The target was a thermonuclease family protein from Alphaproteobacteria. The site was a highly charged patch of strands and neighbouring loops, with an exposed tryptophan, and the binder was an antibody Fv. All structures and outcomes here were computed, not measured: each effect on binding was predicted by evaluating a modelled interface.

Target sequence: MASPAAAFELCSSSKRHTCVVDGDTVWIQGEKIRLADIDTPETEARCERERVGAAAAADRLAELLGPGAFEIKRGDPLDGRLVDRHGRTLAVIEIDGVSVGAMLVEEGLARQWTGRRQSWCD

Starting antibody: VH: QVQLQQSGPRLVRPSQTLSLTCAISGDSITNSDAQWSWIRQSPSRGLEWLGRTYYNGRWYNDYAVSVKSRITVNPDTSRNQFTLQLNSVTPEDTALYYCARVDTPNDNVYFAYWGQGTLVTVSS VL: QSALTQPASVSGSPGQSITISCTGTSSNIGGYDDISWYQQHPDKAPKVLLYDVSKRASGVSSRFSGSKSGNTASLTISGLQAEDQADYHCSSVADNVEDVFGGGTKLTVL

A model of the two together, with the target as the first chain:
């Protein structure tokens, strides 16, 4: 029986090419991409709830991107800005026309991006 | 270990172009987890970020508004270095100039590594 | 002229705790957690102490701590030692993808 395609790995080394950093940040072909439509818990968490949520969001993003059947729509959908203040490419990633970020929000793993990061530790 | 070595002239006449070079060892200028900045320091203004260059699928530049019309920061991948060019200098550009590597690997932004500094005097 | 306001100087005796403030606006410190602190001894380049408000850089003593409230970030140094005498600079990312610095604070240990 053929196995499913391997998922993206989580980033674990200094060499970064194609791997998931956290639920809203991913390396694809040497480009660091921030999902512009959402916010997810950070892996350098400030509390246990955030740490657990960060692991879940990152794993799910890796699973969704693993088949390689996604489209990267570069630019912030709200204002067209191409990079954020950290030098990451702002983009929405879609599978069959549906935002991966929107899937994470529906599954309770992410929040809609509101213009600034909100605490996950309340 | 990452080290930044600066070079360039220390005296520049008014209206000329200030040019400095920062050579990188222990890392690649195309490292997408890093940004490469120029910062200057003077007694009257303290530390002042001037601009940066970085690679993320392509090359990007950002410049401080105060110098945006006069500044260029260029990467040189063959020599693993980056340069500062500041045009039309005046005595107010006299400062101690630093290059720095900004670390960005996990949504962090801080000036992790600094060059040794180059005191540039703009005077007739 | 500096985007972030720091006191020009602070002083303390060995063993005391001191706090250095860094005040900006909602366009920098108030809006972002990318806030860092640097120690600079005479004739030396700055050295990072803290980043992301309160995270210590590798090898930095736990005597250095950071916090932020509204538009003001704070660096606290507990158990002051003679070698803490230096200039201290705060930095923040800002709107328009700029990096901004405070004017610097000279710490004297008496």
């Amino acid at each position: 029986m053929a196995s499913p395609a391997a998922a993206f790995e989580l980033c674990s080394s200094s060499k970064r090419h194609t791997c998931v950093v956290d639920g809203d940040t991913v390396w694809i072909q040497g480009e660091k991409i921030r999902l512009a439509d959402i916010d997810t818990p950070e892996t350098e968490a400030r509390c246990e709830r955030e740490r657990v949520g960060a692991a879940a969001a990152a794993d799910r993003l890796a699973e969704l991107l693993g088949p390689g059947a996604f489209e990267i729509k570069r630019g912030d959908p709200l204002d067209g800005r191409l990079v954020d203040r950290h030098g990451r490419t702002l983009a929405v990633i879609e599978i069959d026309g549906v935002s991966v970020g929107a899937m994470l929000v529906e599954e309770g793993l992410a929040r809609q991006w509101t213009g600034r990061r909100q605490s996950w530790c309340d | 270990q990452v080290q930044l070595q600066q070079s360039g002239p220390r005296l520049v006449r008014p209206s000329q172009t200030l040019s400095l070079t920062c050579a990188i060892s222990g890392d690649s200028i195309t490292n997408s987890d890093a940004q490469w900045s120029w910062i200057r320091q003077s007694p009257s203004r303290g530390l002042e970020w001037l601009g940066r260059t970085y690679y993320n699928g392509r090359w990007y530049n950002d410049y401080a508004v105060s110098v945006k019309s006069r500044i260029t920061v260029n990467p040189d991948t063959s020599r693993n270095q980056f340069t500062l060019q500041l045009n039309s200098v005046t005595p107010e550009d006299t400062a101690l100039y630093y290059c720095a590597r900004v670390d960005t690997p996990n949504d962090n932004v801080y000036f992790a590594y600094w060059g040794q500094g180059t005191l540039v005097t703009v005077s007739s | 002229q500096s985007a972030l306001t720091q006191p020009a100087s602070v002083s303390g005796s060995p063993g005391q705790s001191i706090t250095i403030s860094c005040t900006g606006t909602s366009s920098n410190i108030g809006g972002y957690d990318d806030i860092s602190w640097y120690q600079q001894h005479p004739d030396k380049a700055p050295k990072v102490l803290l980043y992301d408000v309160s995270k210590r850089a590798s090898g930095v003593s736990s005597r250095f701590s950071g916090s932020k409230s509204g538009n003001t970030a704070s660096l606290t140094i507990s158990g002051l030692q003679a070698e803490d005498q230096a200039d201290y600079h705060c930095s923040s990312v800002a709107d328009n993808v700029e990096d901004v610095f405070g004017g610097g604070t000279k710490l004297t240990v008496l």

Residues are numbered sequentially along each chain, not by an antibody scheme. Each trial was compared with the parent, the best design up to that point.

The first trial put alanine in place of light-chain Asp33, which formed a salt bridge with target Arg46. The modelled interaction stayed about the same. Alanine made no steady contact, so the bridge was probably worth little, as is common when water competes for the charges.

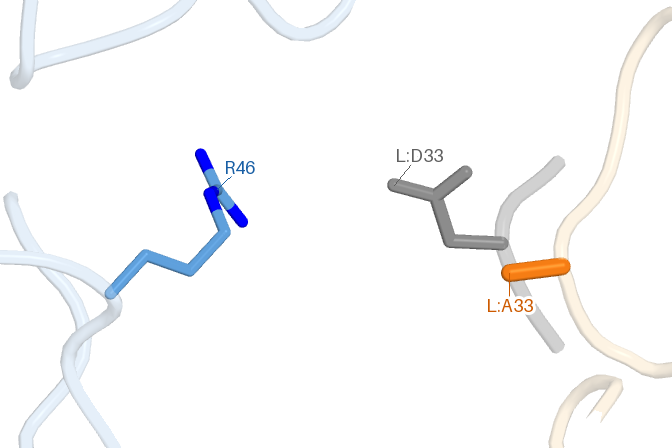
Alanine in place of light-chain Asp33 near target Arg46, with the old side chain gray, the new one orange and target residues blue. Throughout, dashed lines are the polar contacts of just the one model drawn; a bond that most other predictions lack is treated as absent in the text.

Next came valine in place of heavy-chain Gly57, a CDR-H2 residue that only grazed target Gly30. The modelled interaction became much stronger, and this variant became the parent. Valine packed against target Glu31, while light-chain Tyr51 and Lys55 gained hydrogen bonds to target Glu44, and light-chain Asp52 to target Arg46. The branched side chain may have filled a gap and stiffened its loop, helping the whole antibody settle.

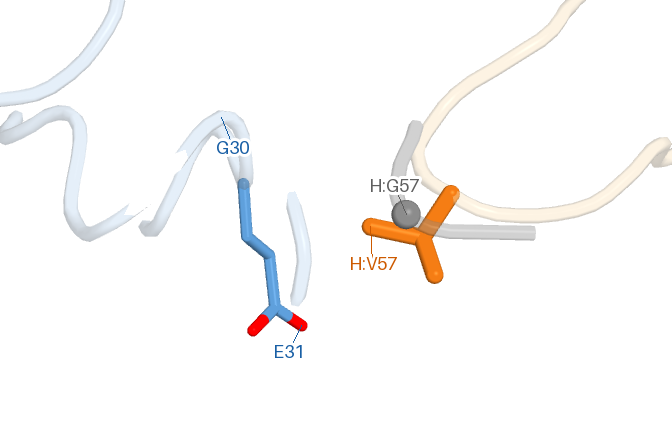
Valine in place of heavy-chain Gly57, with target Gly30 and Glu31.

The third trial combined threonine in place of heavy-chain Asn56 with glutamate in place of light-chain Val97. The asparagine hydrogen-bonded to target Thr89 and the backbone of target Lys32 and Gly87; the valine brushed target Arg85. Together the swaps left the modelled interaction much weaker and were dropped. The antibody could no longer be placed reliably. Losing the asparagine's hydrogen bonds was a plausible cause, but neither swap was tested alone.

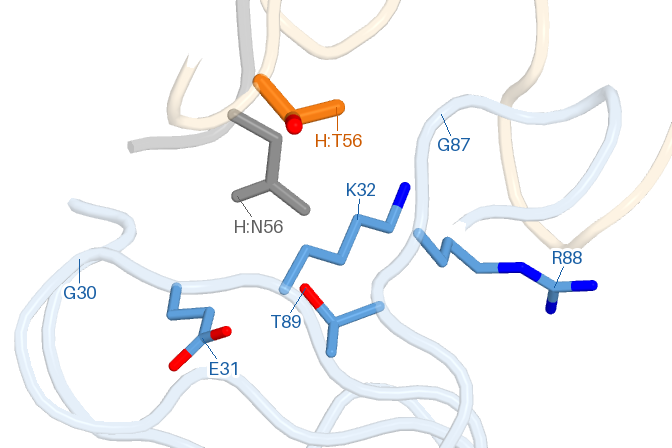
Threonine in place of heavy-chain Asn56, with target residues including Lys32, Gly87 and Thr89.

Tyrosine was then tried in place of light-chain Gly30, in CDR-L1 and just within reach of target Arg116. The modelled interaction hardly changed, and the parent stood. Even the large ring only skimmed that arginine, suggesting a position on the rim of the interface.

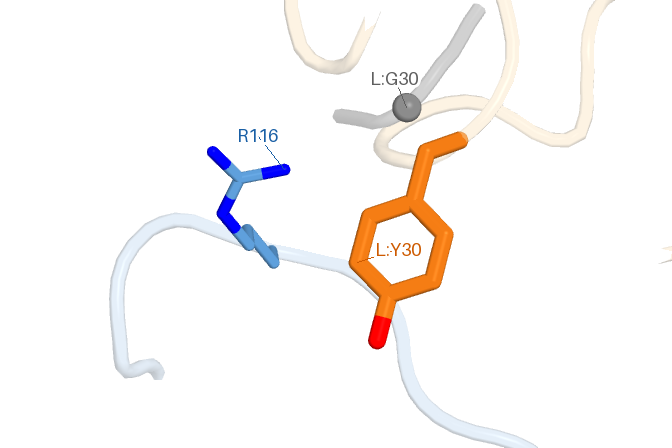
Tyrosine in place of light-chain Gly30, with target Arg116.

The fifth trial put tryptophan in place of light-chain Tyr51, a framework residue hydrogen-bonded to target Glu44. With the modelled interaction about level, the swap was not kept. Tryptophan packed against the glutamate instead, and some heavy-chain contacts shifted; the gains and losses apparently cancelled.

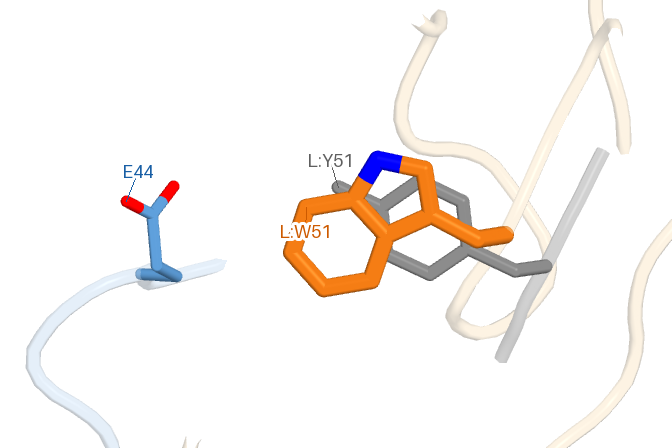
Tryptophan in place of light-chain Tyr51, with target Glu44.

In CDR-H3, phenylalanine went in place of heavy-chain Asn106, another hydrogen-bond partner of target Glu44. This made little difference to the modelled interaction, so the parent remained. The ring lay against target Val21 and Glu44, and that packing may have compensated for the lost polar contact.

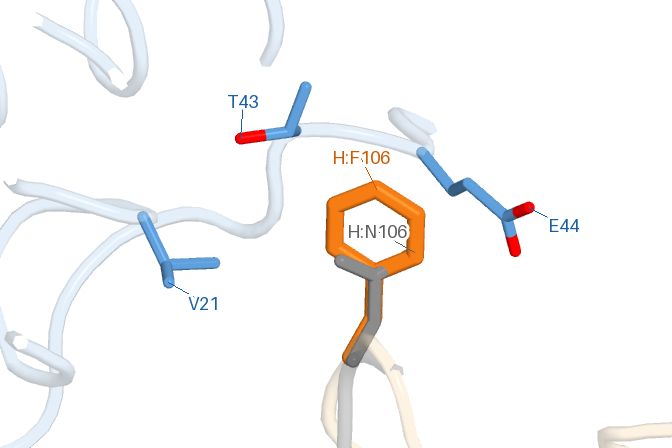
Phenylalanine in place of heavy-chain Asn106, with target Val21, Thr43 and Glu44.

The seventh trial paired threonine in place of heavy-chain Ser32 with isoleucine in place of heavy-chain Val109. The serine, in CDR-H1, rested on target Trp27, and the valine, in CDR-H3, on target Arg85 and His86. The modelled interaction got stronger, and both swaps passed into the parent. Threonine touched target Lys32 as well as Trp27, while isoleucine kept the valine's partners. Each added a carbon, which probably made the fit snugger, though their contributions could not be separated.

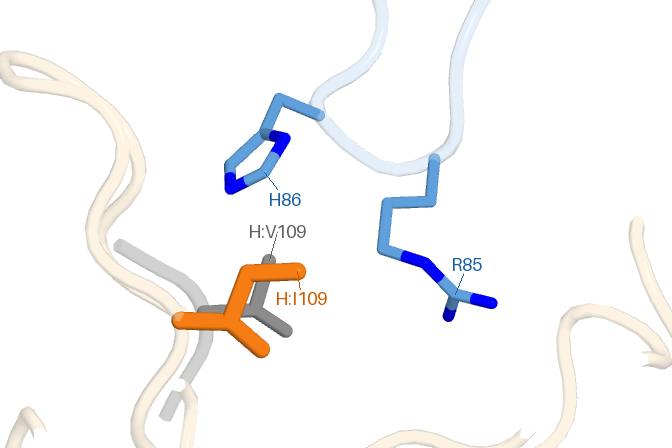
Isoleucine in place of heavy-chain Val109, with target Arg85 and His86.

Tyrosine followed in place of the new heavy-chain Thr32, which lay against target Trp27 and Lys32. The modelled interaction weakened sharply, and threonine stayed. Tyrosine still met Trp27 and hydrogen-bonded to the backbone of target Gly30, but it lost the packing on Lys32, and light-chain Tyr51 no longer packed against target Glu44. The ring was probably too bulky for a spot that accommodated serine and threonine.

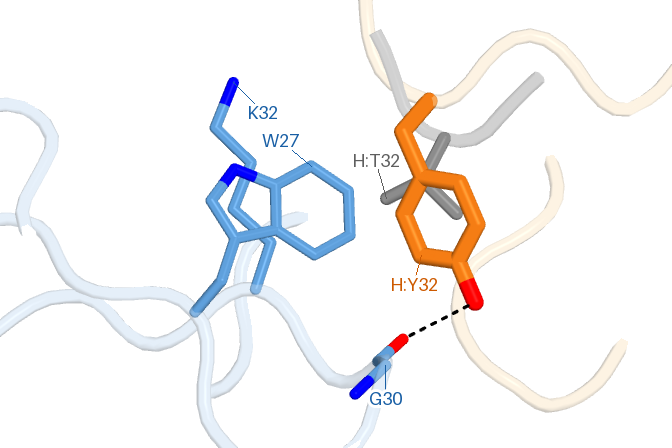
Tyrosine in place of heavy-chain Thr32, with target Trp27, Gly30 and Lys32.

The ninth trial put glycine in place of light-chain Asp95, a CDR-L3 residue with no consistent target contact. The modelled interaction was essentially unchanged, and the parent was retained. Glycine only brushed target Arg85, so this position seemed to contribute little either way.

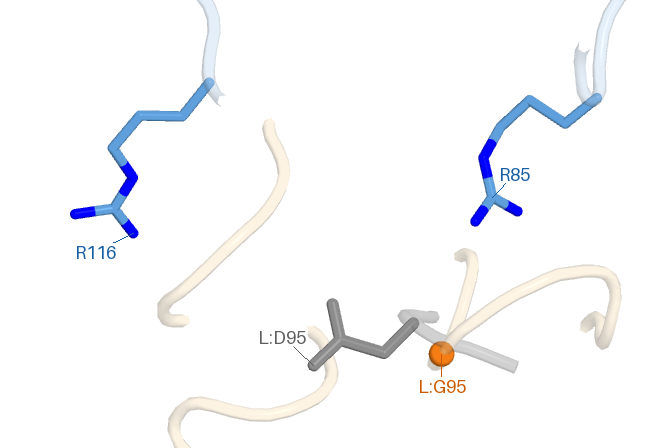
Glycine in place of light-chain Asp95, with target Arg85 and Arg116.

Two CDR-H1 swaps came together next: threonine in place of heavy-chain Asp33 and tyrosine in place of heavy-chain Gln35. The aspartate formed salt bridges with target Arg16 and Lys32, and the glutamine hydrogen-bonded to the backbone of target Arg85. The result was a far weaker modelled interaction, and neither swap was kept. No dependable arrangement of the complex emerged. Lost charge pairing, crowding by the tyrosine, or both could have been responsible.

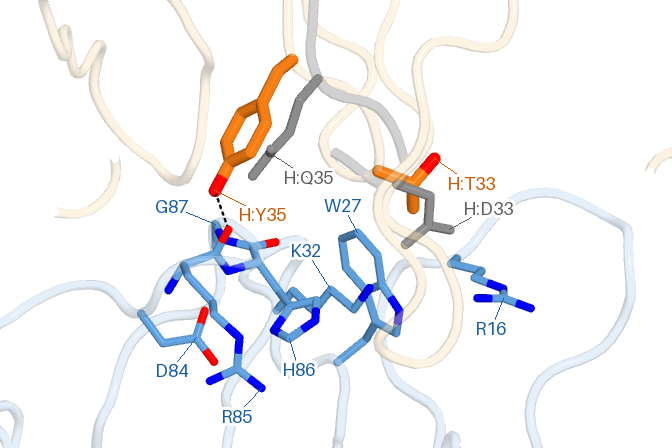
Threonine in place of heavy-chain Asp33 and tyrosine in place of heavy-chain Gln35, with target residues including Arg16, Lys32 and Arg85.

The eleventh trial put glycine in place of heavy-chain Asp33 alone, the same partner of target Arg16 and Lys32. The modelled interaction again became much weaker, and the parent kept its aspartate. Glycine scarcely reached target Trp27 and Lys32. New hydrogen bonds appeared elsewhere, but light-chain Asp52 also lost its salt bridge to target Arg46. A carboxylate between the target's basic side chains thus looked like an anchor, which would fit the threonine variant too.

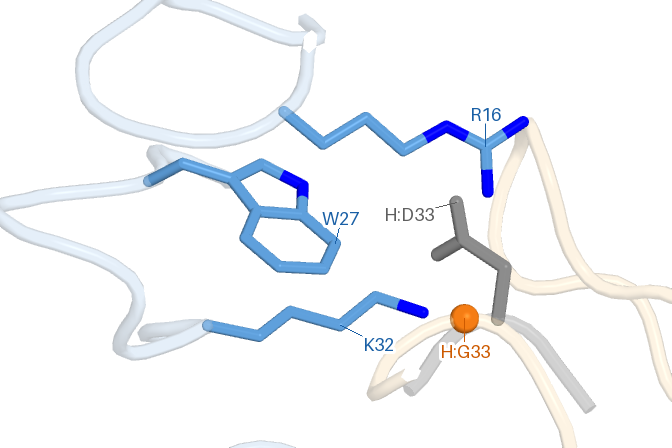
Glycine in place of heavy-chain Asp33, with target Arg16, Trp27 and Lys32.

Serine was then tried in place of heavy-chain Pro105, in CDR-H3, whose backbone hydrogen-bonded to target Lys32. This strengthened the modelled interaction and gave a new parent. Serine made only glancing contact with that lysine, and light-chain Tyr51 lost its packing on target Glu44, so the contacts did not explain the gain. Freed from proline's ring, the loop may have adopted a more comfortable shape.

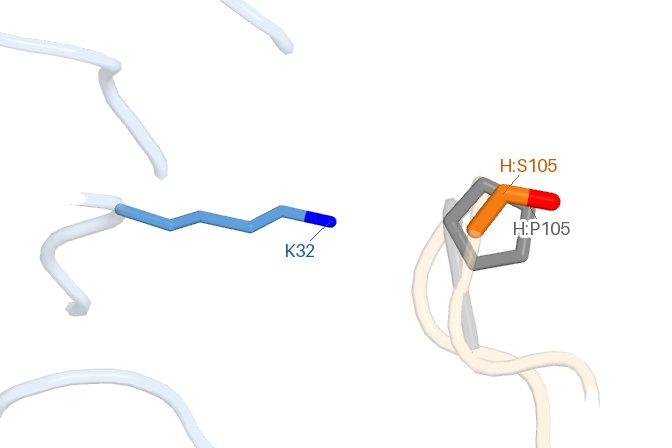
Serine in place of heavy-chain Pro105, with target Lys32.

The thirteenth trial combined glutamate in place of light-chain Asp34, which lightly touched target His86, with glycine in place of light-chain Asp95, which had no steady partner. The modelled interaction held about level, and the parent stood. The longer glutamate reached target Arg85 to form a salt bridge, while glycine made no lasting contact. Heavy-chain Ile109 lost its packing on that arginine, perhaps offsetting the bridge.

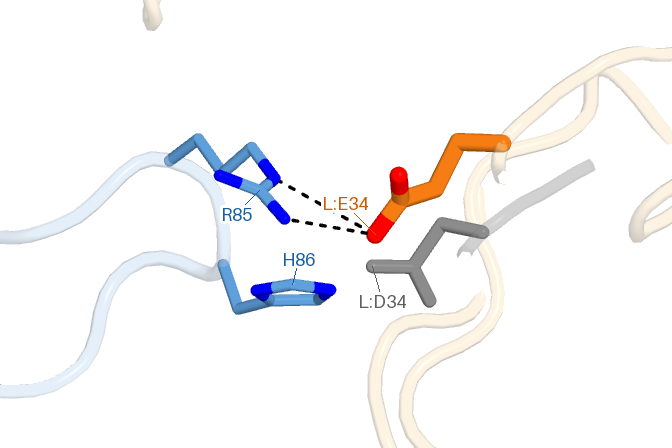
Glutamate in place of light-chain Asp34, with target Arg85 and His86.

Tryptophan then went in place of heavy-chain Asn56, still hydrogen-bonded to target Thr89 and the backbone of target Lys32 and Gly87. The modelled interaction came out far weaker, and asparagine was retained. The antibody had no reliable placement, as in the earlier variant carrying threonine here. Both results suggested a need for asparagine's compact amide, which can donate and accept hydrogen bonds at a reach neither replacement matches.

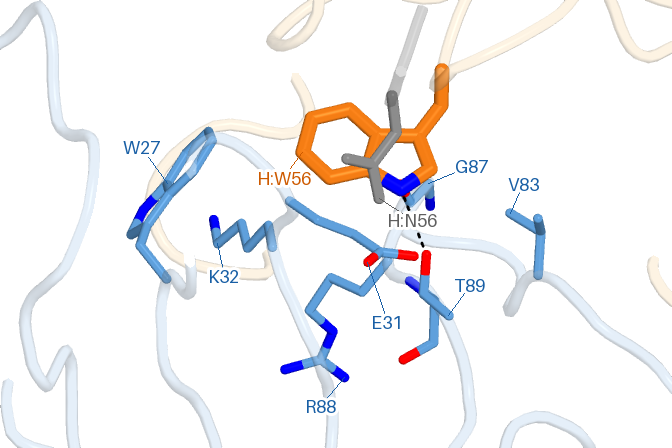
Tryptophan in place of heavy-chain Asn56, with target residues including Lys32, Gly87 and Thr89.

The best design was therefore the one from the twelfth trial, with a confidently predicted interface and a modelled interaction much stronger than at the start. Its swaps were all in the heavy chain: threonine in place of Ser32, valine in place of Gly57, serine in place of Pro105 and isoleucine in place of Val109.

Final antibody: VH: QVQLQQSGPRLVRPSQTLSLTCAISGDSITNTDAQWSWIRQSPSRGLEWLGRTYYNVRWYNDYAVSVKSRITVNPDTSRNQFTLQLNSVTPEDTALYYCARVDTSNDNIYFAYWGQGTLVTVSS VL: QSALTQPASVSGSPGQSITISCTGTSSNIGGYDDISWYQQHPDKAPKVLLYDVSKRASGVSSRFSGSKSGNTASLTISGLQAEDQADYHCSSVADNVEDVFGGGTKLTVL

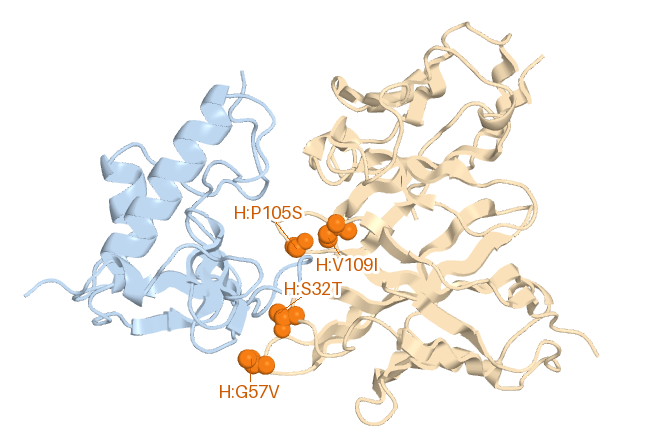
The whole final complex, with the target pale blue, the antibody pale orange and the side chains that differ from the start as orange spheres.

Against this target, the predictions favored an interface carried by the heavy-chain loops. They preferred aspartate at heavy-chain position 33, paired with target Arg16 and Lys32, and asparagine at heavy-chain 56, bonded to target Thr89 and nearby backbone. Around these they favored modest branched side chains: heavy-chain Val57 against target Glu31 and, tested as a pair, heavy-chain Thr32 on target Trp27 with heavy-chain Ile109 on target Arg85 and His86. Serine was preferred to proline at heavy-chain 105. The light chain contacted target Glu44, Arg46 and Arg85, but swaps confined to it changed little. The things to avoid were removing the charge at heavy-chain 33, replacing the amide at heavy-chain 56, and putting a large ring at heavy-chain 32.